Substitutions in a minibinder against a Planctomycetota PilZ domain

The target is a PilZ domain-containing protein from a Planctomycetota bacterium, and the sequence used may be a single domain of it. The site is a face of beta strands with adjoining loops and an arginine-rich stretch near the N-terminus.

Target sequence: MPRNNPETGEPQMAQNQERRRHPRTSIQDLPITLDGDTPLRVRDLSQSGACFFSETPLRMMTHVRFSFDFPLPDGSNAHAEGEGVVVRCERISPALGHYEVALFFQDLYPGSDRAIRDYLEAVA

Starting binder, a helical design of 83 residues: SRRRRIAEVALFLVARLYMGEFDEDEIEDYFDEFGLSPEERELVKEIVRRVRSRPEGRSFSGLREAVEEIFEELMRRFRIAAQ

This is the structural model for those sequences.
Amino acid sequence: MPRNNPETGEPQMAQNQERRRHPRTSIQDLPITLDGDTPLRVRDLSQSGACFFSETPLRMMTHVRFSFDFPLPDGSNAHAEGEGVVVRCERISPALGHYEVALFFQDLYPGSDRAIRDYLEAVA
Amino acid sequence: SRRRRIAEVALFLVARLYMGEFDEDEIEDYFDEFGLSPEERELVKEIVRRVRSRPEGRSFSGLREAVEEIFEELMRRFRIAAQ
Repeated sequence: MPRNNPETGEPQMAQNQERRRHPRTSIQDLPITLDGDTPLRVRDLSQSGACFFSETPLRMMTHVRFSFDFPLPDGSNAHAEGEGVVVRCERISPALGHYEVALFFQDLYPGSDRAIRDYLEAVA
Repeated sequence: SRRRRIAEVALFLVARLYMGEFDEDEIEDYFDEFGLSPEERELVKEIVRRVRSRPEGRSFSGLREAVEEIFEELMRRFRIAAQ
């Protein structure tokens, strides 16, 4: 993993890195489950967060438990679970699910960081 | 409590910055939305500034710990505990 910040932030390179610490991957067929409810469709995923579609709003600063069951190329699944915080909720076209929600992965349960990384590497 | 809320707002803003979800120049709009006092705004700004200066490579759970460590350091130095 490249280090872009030697000790402190830098003007131009640091601005791009501070907006995103981890690259996002657009995802077509991945559900995310929040608090055990009906799975929601993921728009994109990174090591630190996910953006997904919701029919109902989620308030910013709300904490939720999330989970994924990642399909891997060998036909097995990798499970990831953790607690996240809602950092964006924007109303969008009803055809897309009414709201677009961004969730930051605040705490990952054991093994979940590896599961996310393995999945992102497999779909890249 | 107000102390827990200050830490929660700081973590929220840091998470947004970490995910690239807003420009730092928009911080005041969030302060208005969350109803922060002027003293609370300065504290949150300083927490965010200090977290931005930390090296990459921490786990995501380490971000909350970093915010809490900085918050407690600032409370000792600036006597925000009047509440």

All structures and binding effects here are computed rather than measured, so they may be mistaken. Every substitution is in the binder, and each variant is compared with its parent, the best design up to that point. The starting design has no reliable modelled pose.

E33R reverses a charge in helix 2, where Glu33 has no assignable contacts. Provided E33R is present, the binder's hold on the target is predicted to loosen. The pose remains uncertain, so contacts offer no explanation, and the parent stays.

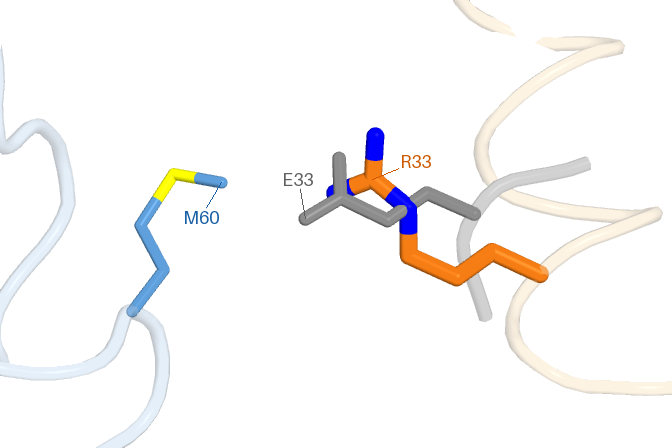
E33R near target Met60, with the old side chain gray, the new one orange and target residues blue. Here and below, any dashes link polar atoms that lie close in one sampled model; only those that persist from model to model count as bonds in the text.

E33T/R64K removes the same charge and swaps one basic residue for another in helix 4, again without known contacts. The predicted effect on binding is a reduction. No dependable pose emerges, the substitutions cannot be judged separately, and both are dropped.

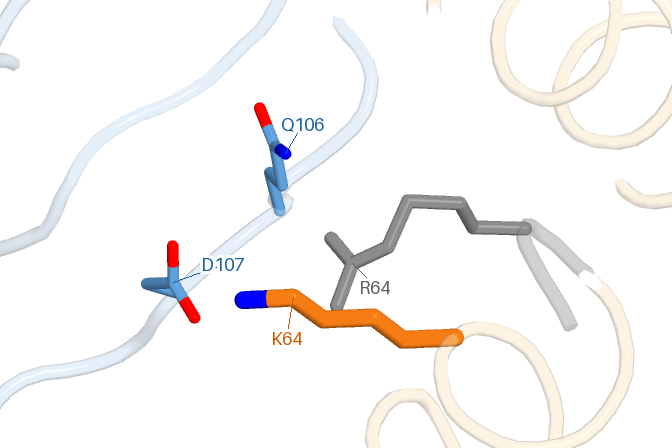
R64K with target Gln106 and Asp107.

G20W puts a large aromatic in place of Gly20, in the loop after helix 1, whose partners are likewise undefined. In the model, this variant behaves as a compromised binder and is discarded. Its placement is still unclear, though losing glycine's flexibility may strain the loop.

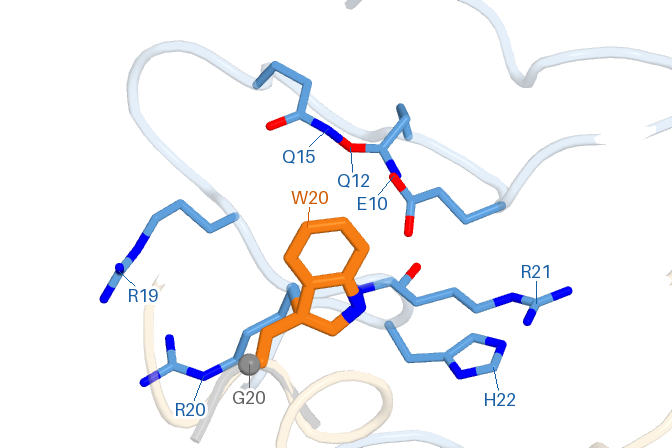
G20W with target residues including Arg19, Arg20, Arg21 and His22.

A15I enlarges Ala15 in helix 1, which has no established contacts. The computed call on binding is unfavorable. With the pose unresolved, the cause is unknown, and Ala15 stays.

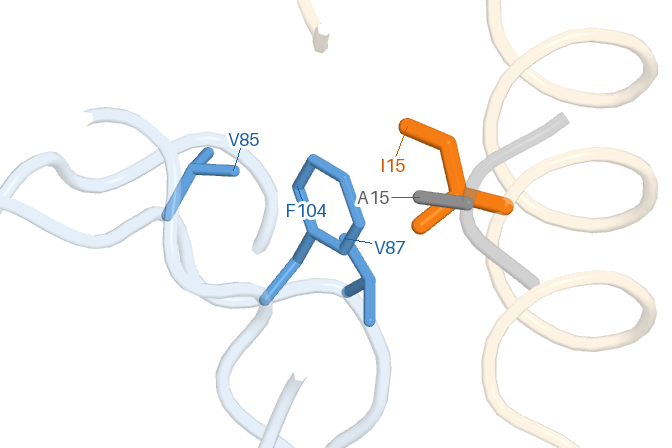
A15I with target Val85, Val87 and Phe104.

E21D/L63M shortens an acidic loop residue and replaces a branched leucine in helix 4, neither with a defined partner. Following these substitutions, the binder is expected to bind more tightly, and it becomes the parent. A credible pose appears. Binder Asp21 packs against target Arg88 and forms a salt bridge with it, while its backbone hydrogen bonds to target Arg24. Binder Met63 rests on target Phe104. A short acid and a pliable hydrophobic chain plausibly suit these partners, but either could account for the gain.

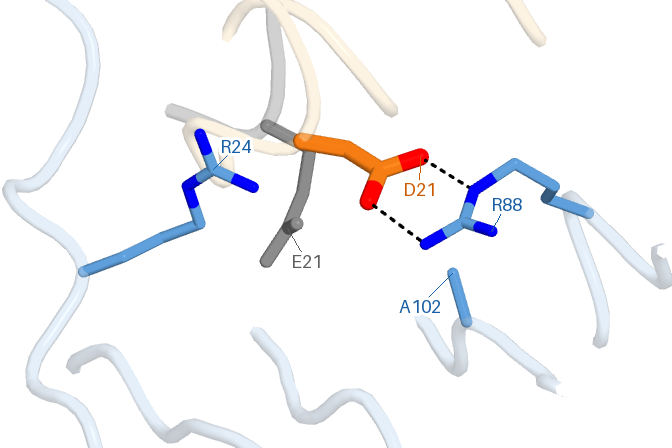
E21D with target Arg24, Arg88 and Ala102, the old binder laid onto the new pose.

F12A removes a helix 1 ring that packs against target Met60, Met61 and Val87. Provided F12A is present, the predicted hold tightens greatly, and this is the new parent. Ala12 only grazes those residues, but the binder shifts: its Glu8 reaches target Met61, and its Phe22 backbone hydrogen bonds to target Arg20. The rigid ring probably kept the helix from seating well.

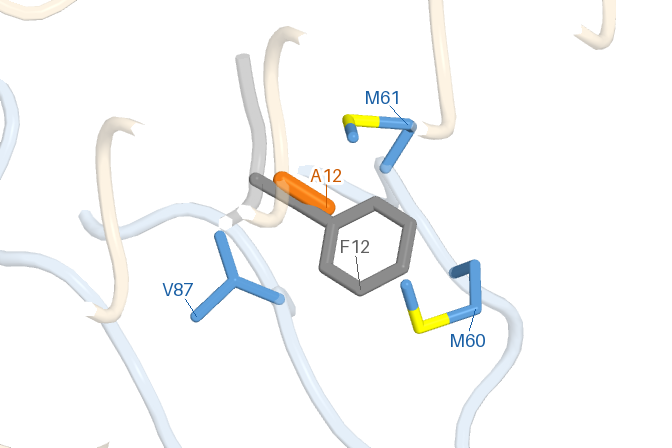
F12A with target Met60, Met61 and Val87.

A15F/R52D changes Ala15, now lying against target Phe104, and Arg52 in helix 3, which hydrogen bonds to the backbone of target Arg19. The modelled effect on binding is a reduction, so neither is kept. Phe15 adds contact with target Val87, but Asp52 has no lasting partner. The pose shifts, separating binder Tyr18 from target Arg21 and breaking the binder's Phe22 backbone bond. Crowding at 15, the lost hydrogen bond donor at 52, or both may be responsible.

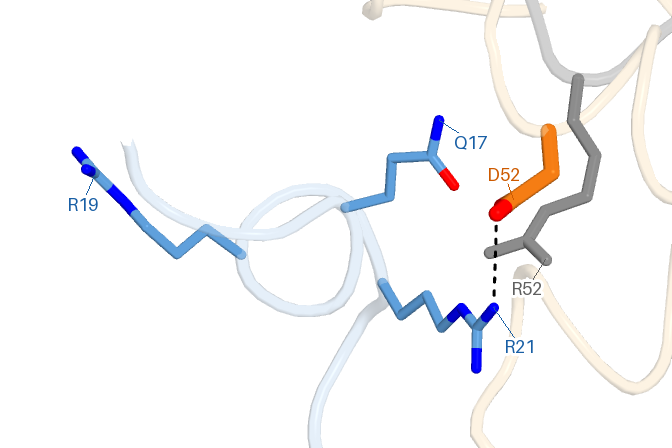
R52D with target Gln17, Arg19 and Arg21.

R16P replaces a helix 1 arginine that packs against target Val87 and Arg88, despite sharing the latter's charge. The variant behaves as a severely compromised binder in the prediction and is rejected. It no longer docks reliably. Proline lacks the amide hydrogen a helix needs, so it likely distorts helix 1 as well as removing the packing.

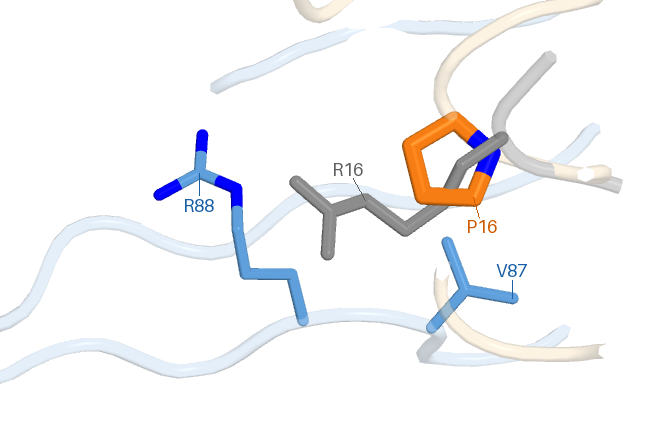
R16P with target Val87 and Arg88.

L17H alters the next helix 1 residue, which only brushes target Arg19 and Arg20. The computed call is neutral, and the parent stands. His17 skims target Arg21, and the binder's Phe22 backbone bond disappears without evident cost. This position seems peripheral.

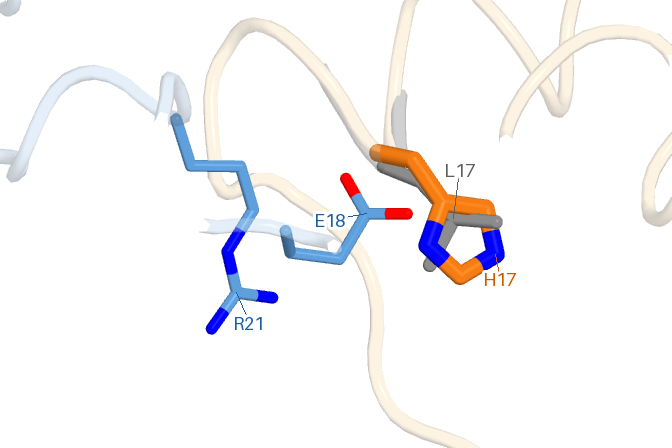
L17H with target Glu18 and Arg21.

Y18F removes the hydroxyl from Tyr18 in helix 1, which packs against target Arg21, His22, Ser48 and Phe104. Following Y18F, the binder is expected to bind about as tightly as the parent, which is retained. Phe18 keeps only the Arg21 contact, and the binder's Phe22 backbone bond is again lost. The contacts do not explain why this costs so little.

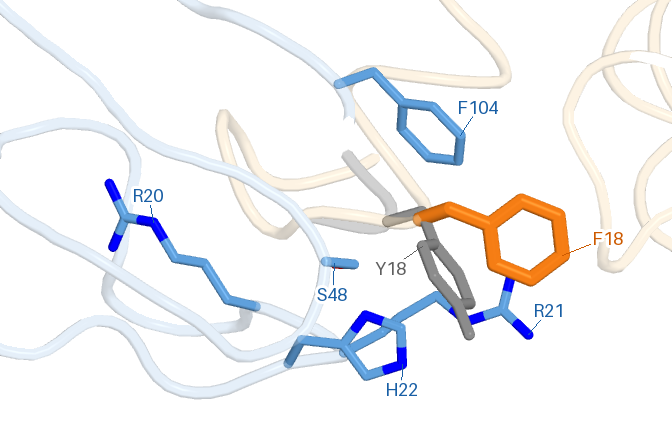
Y18F with target Arg20, Arg21, His22, Ser48 and Phe104.

Y18H/F60W changes that same tyrosine along with Phe60 in helix 4, which lies against target Val85, Phe104 and Gln106. Provided both are present, the modelled hold tightens, and the pair is carried forward. His18 packs against target His22 and Phe104 and makes a backbone-to-backbone hydrogen bond with His22. Trp60 keeps the old ring's partners and extends to target Met61 and Val87. Broader coverage of this hydrophobic patch could help, as could the hydrogen bond, but no variant separates them.

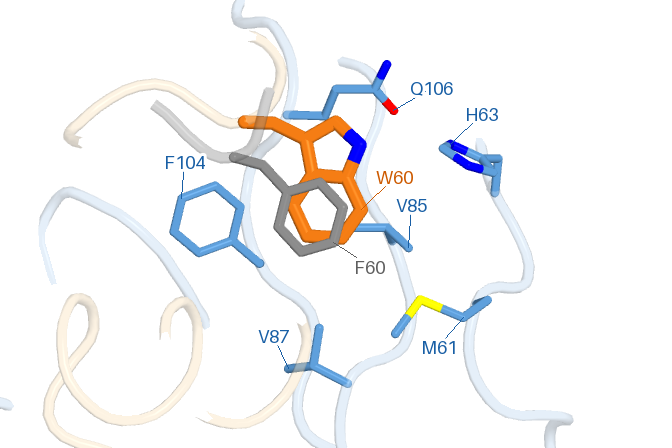
F60W with target Met61, His63, Val85, Val87, Phe104 and Gln106.

F22L replaces a loop phenylalanine that is now only in marginal contact with target Arg20. The predicted effect on binding is an improvement, making this the parent. Leu22 merely brushes target Arg21, so direct contacts do not account for the gain. A smaller side chain may let the loop settle better.

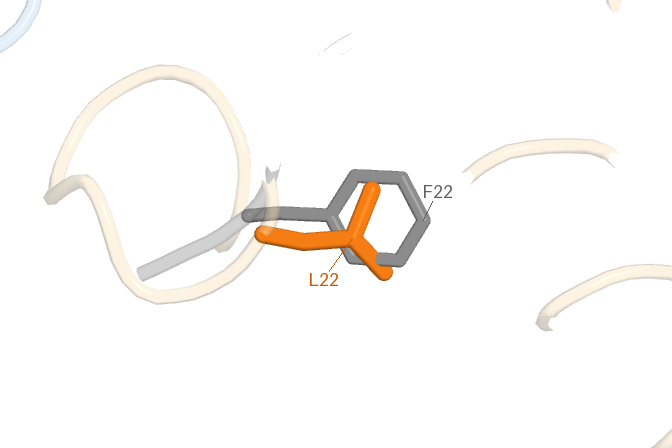
F22L, the old binder laid onto the new pose, with no target residue close enough to draw.

E42R reverses the charge of Glu42 in helix 3, which has no persistent target contact. In the model, the variant behaves much like the parent and is not adopted. Arg42 finds no partner either, which probably explains the indifference.

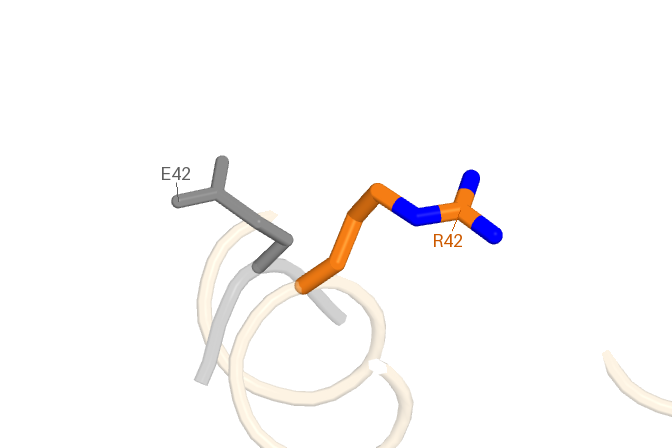
E42R, with no target residue close enough to draw.

A12I/E24D enlarges Ala12, which lightly touches target Met60, Met61 and Val87, and shortens Glu24 in helix 2, which has no regular partner. The computed call is neutral, so the parent stays. Ile12 packs against those same target residues, binder Trp60 loses target Val87, and Asp24 remains unengaged. Position 12 apparently tolerates an aliphatic chain, perhaps trading one contact for another, although phenylalanine fitted poorly.

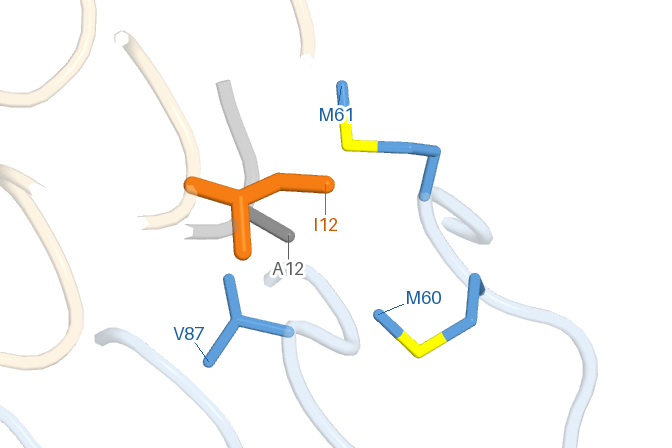
A12I with target Met60, Met61 and Val87.

R16E reverses the charge of Arg16, which still lies against target Val87 and the like-charged Arg88. Following R16E, the binder is expected to bind less tightly, and Arg16 is kept. Yet Glu16 preserves the packing and forms a salt bridge with Arg88, while binder Ala12 and Phe34 gain packing against target Val87 and Met60, respectively. These contacts do not explain the decline. Possibly arginine is useful for balancing the binder's own acidic residues.

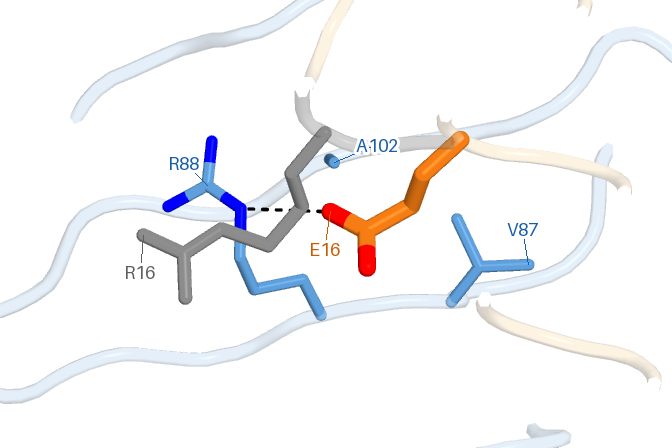
R16E with target Val87, Arg88 and Ala102.

A15V/R58E modestly enlarges Ala15, packed against target Phe104, and reverses the charge of loop residue Arg58, which grazes that same ring. Provided both are present, the predicted hold stays about the same, and neither is kept. Val15 adds target Val87 and Glu58 remains marginal, while binder Trp60 loses target Met61 and Val87. Extra bulk at 15 may simply compete with the tryptophan for space.

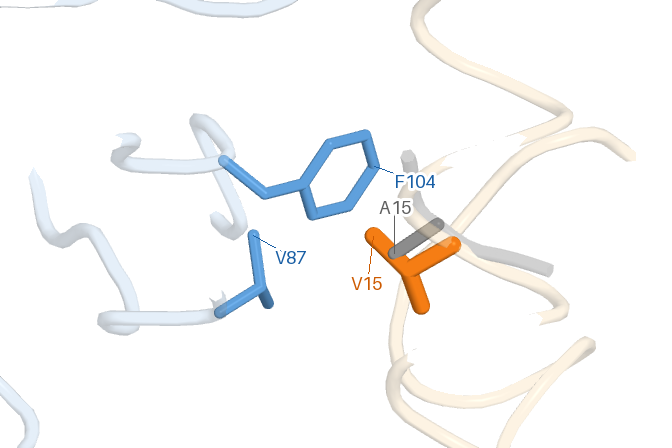
A15V with target Val87 and Phe104.

The best design overall carries F12A/Y18H/E21D/F22L/F60W/L63M. Its modelled interface is confident, and it is predicted to bind far better than the start.

Final sequence: SRRRRIAEVALALVARLHMGDLDEDEIEDYFDEFGLSPEERELVKEIVRRVRSRPEGRSWSGMREAVEEIFEELMRRFRIAAQ

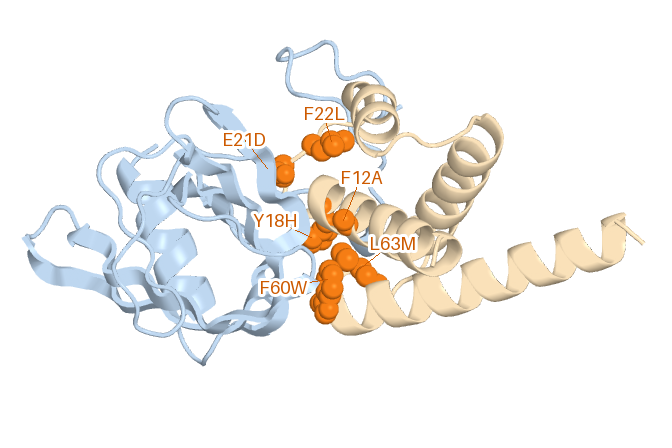
The final complex, with the target pale blue, the binder pale orange and side chains that differ from the start as orange spheres.

The predictions favor covering the target's hydrophobic strand face, centered on Phe104. Binder Ala15, His18, Met19, Trp60 and Met63 gather around that ring. The broad aromatic at 60 also spans target Met61, His63, Val85, Val87 and Gln106, while binder Met19 reaches target Ser48, Gly49 and Leu103 and hydrogen bonds through its backbone to target Ser46. His18, Asp21, Trp60 and Met63 all arrived in paired substitutions, so their individual worth is uncertain.

Around this patch, the models favor acidic binder residues facing the target's arginines, with Asp21 pairing with Arg88 and Asp23 with Arg21. The binder's Gly20 backbone bonds to target Arg24, its Arg52 lies against target Arg19, and its Glu8 against target Met61. The predictions prefer alanine or another aliphatic residue at binder position 12 and leucine over phenylalanine at 22, and show no benefit from enlarging Ala15. They argue against phenylalanine at 12, tryptophan at 20, and proline or glutamate in place of Arg16, even though glutamate offers a salt bridge.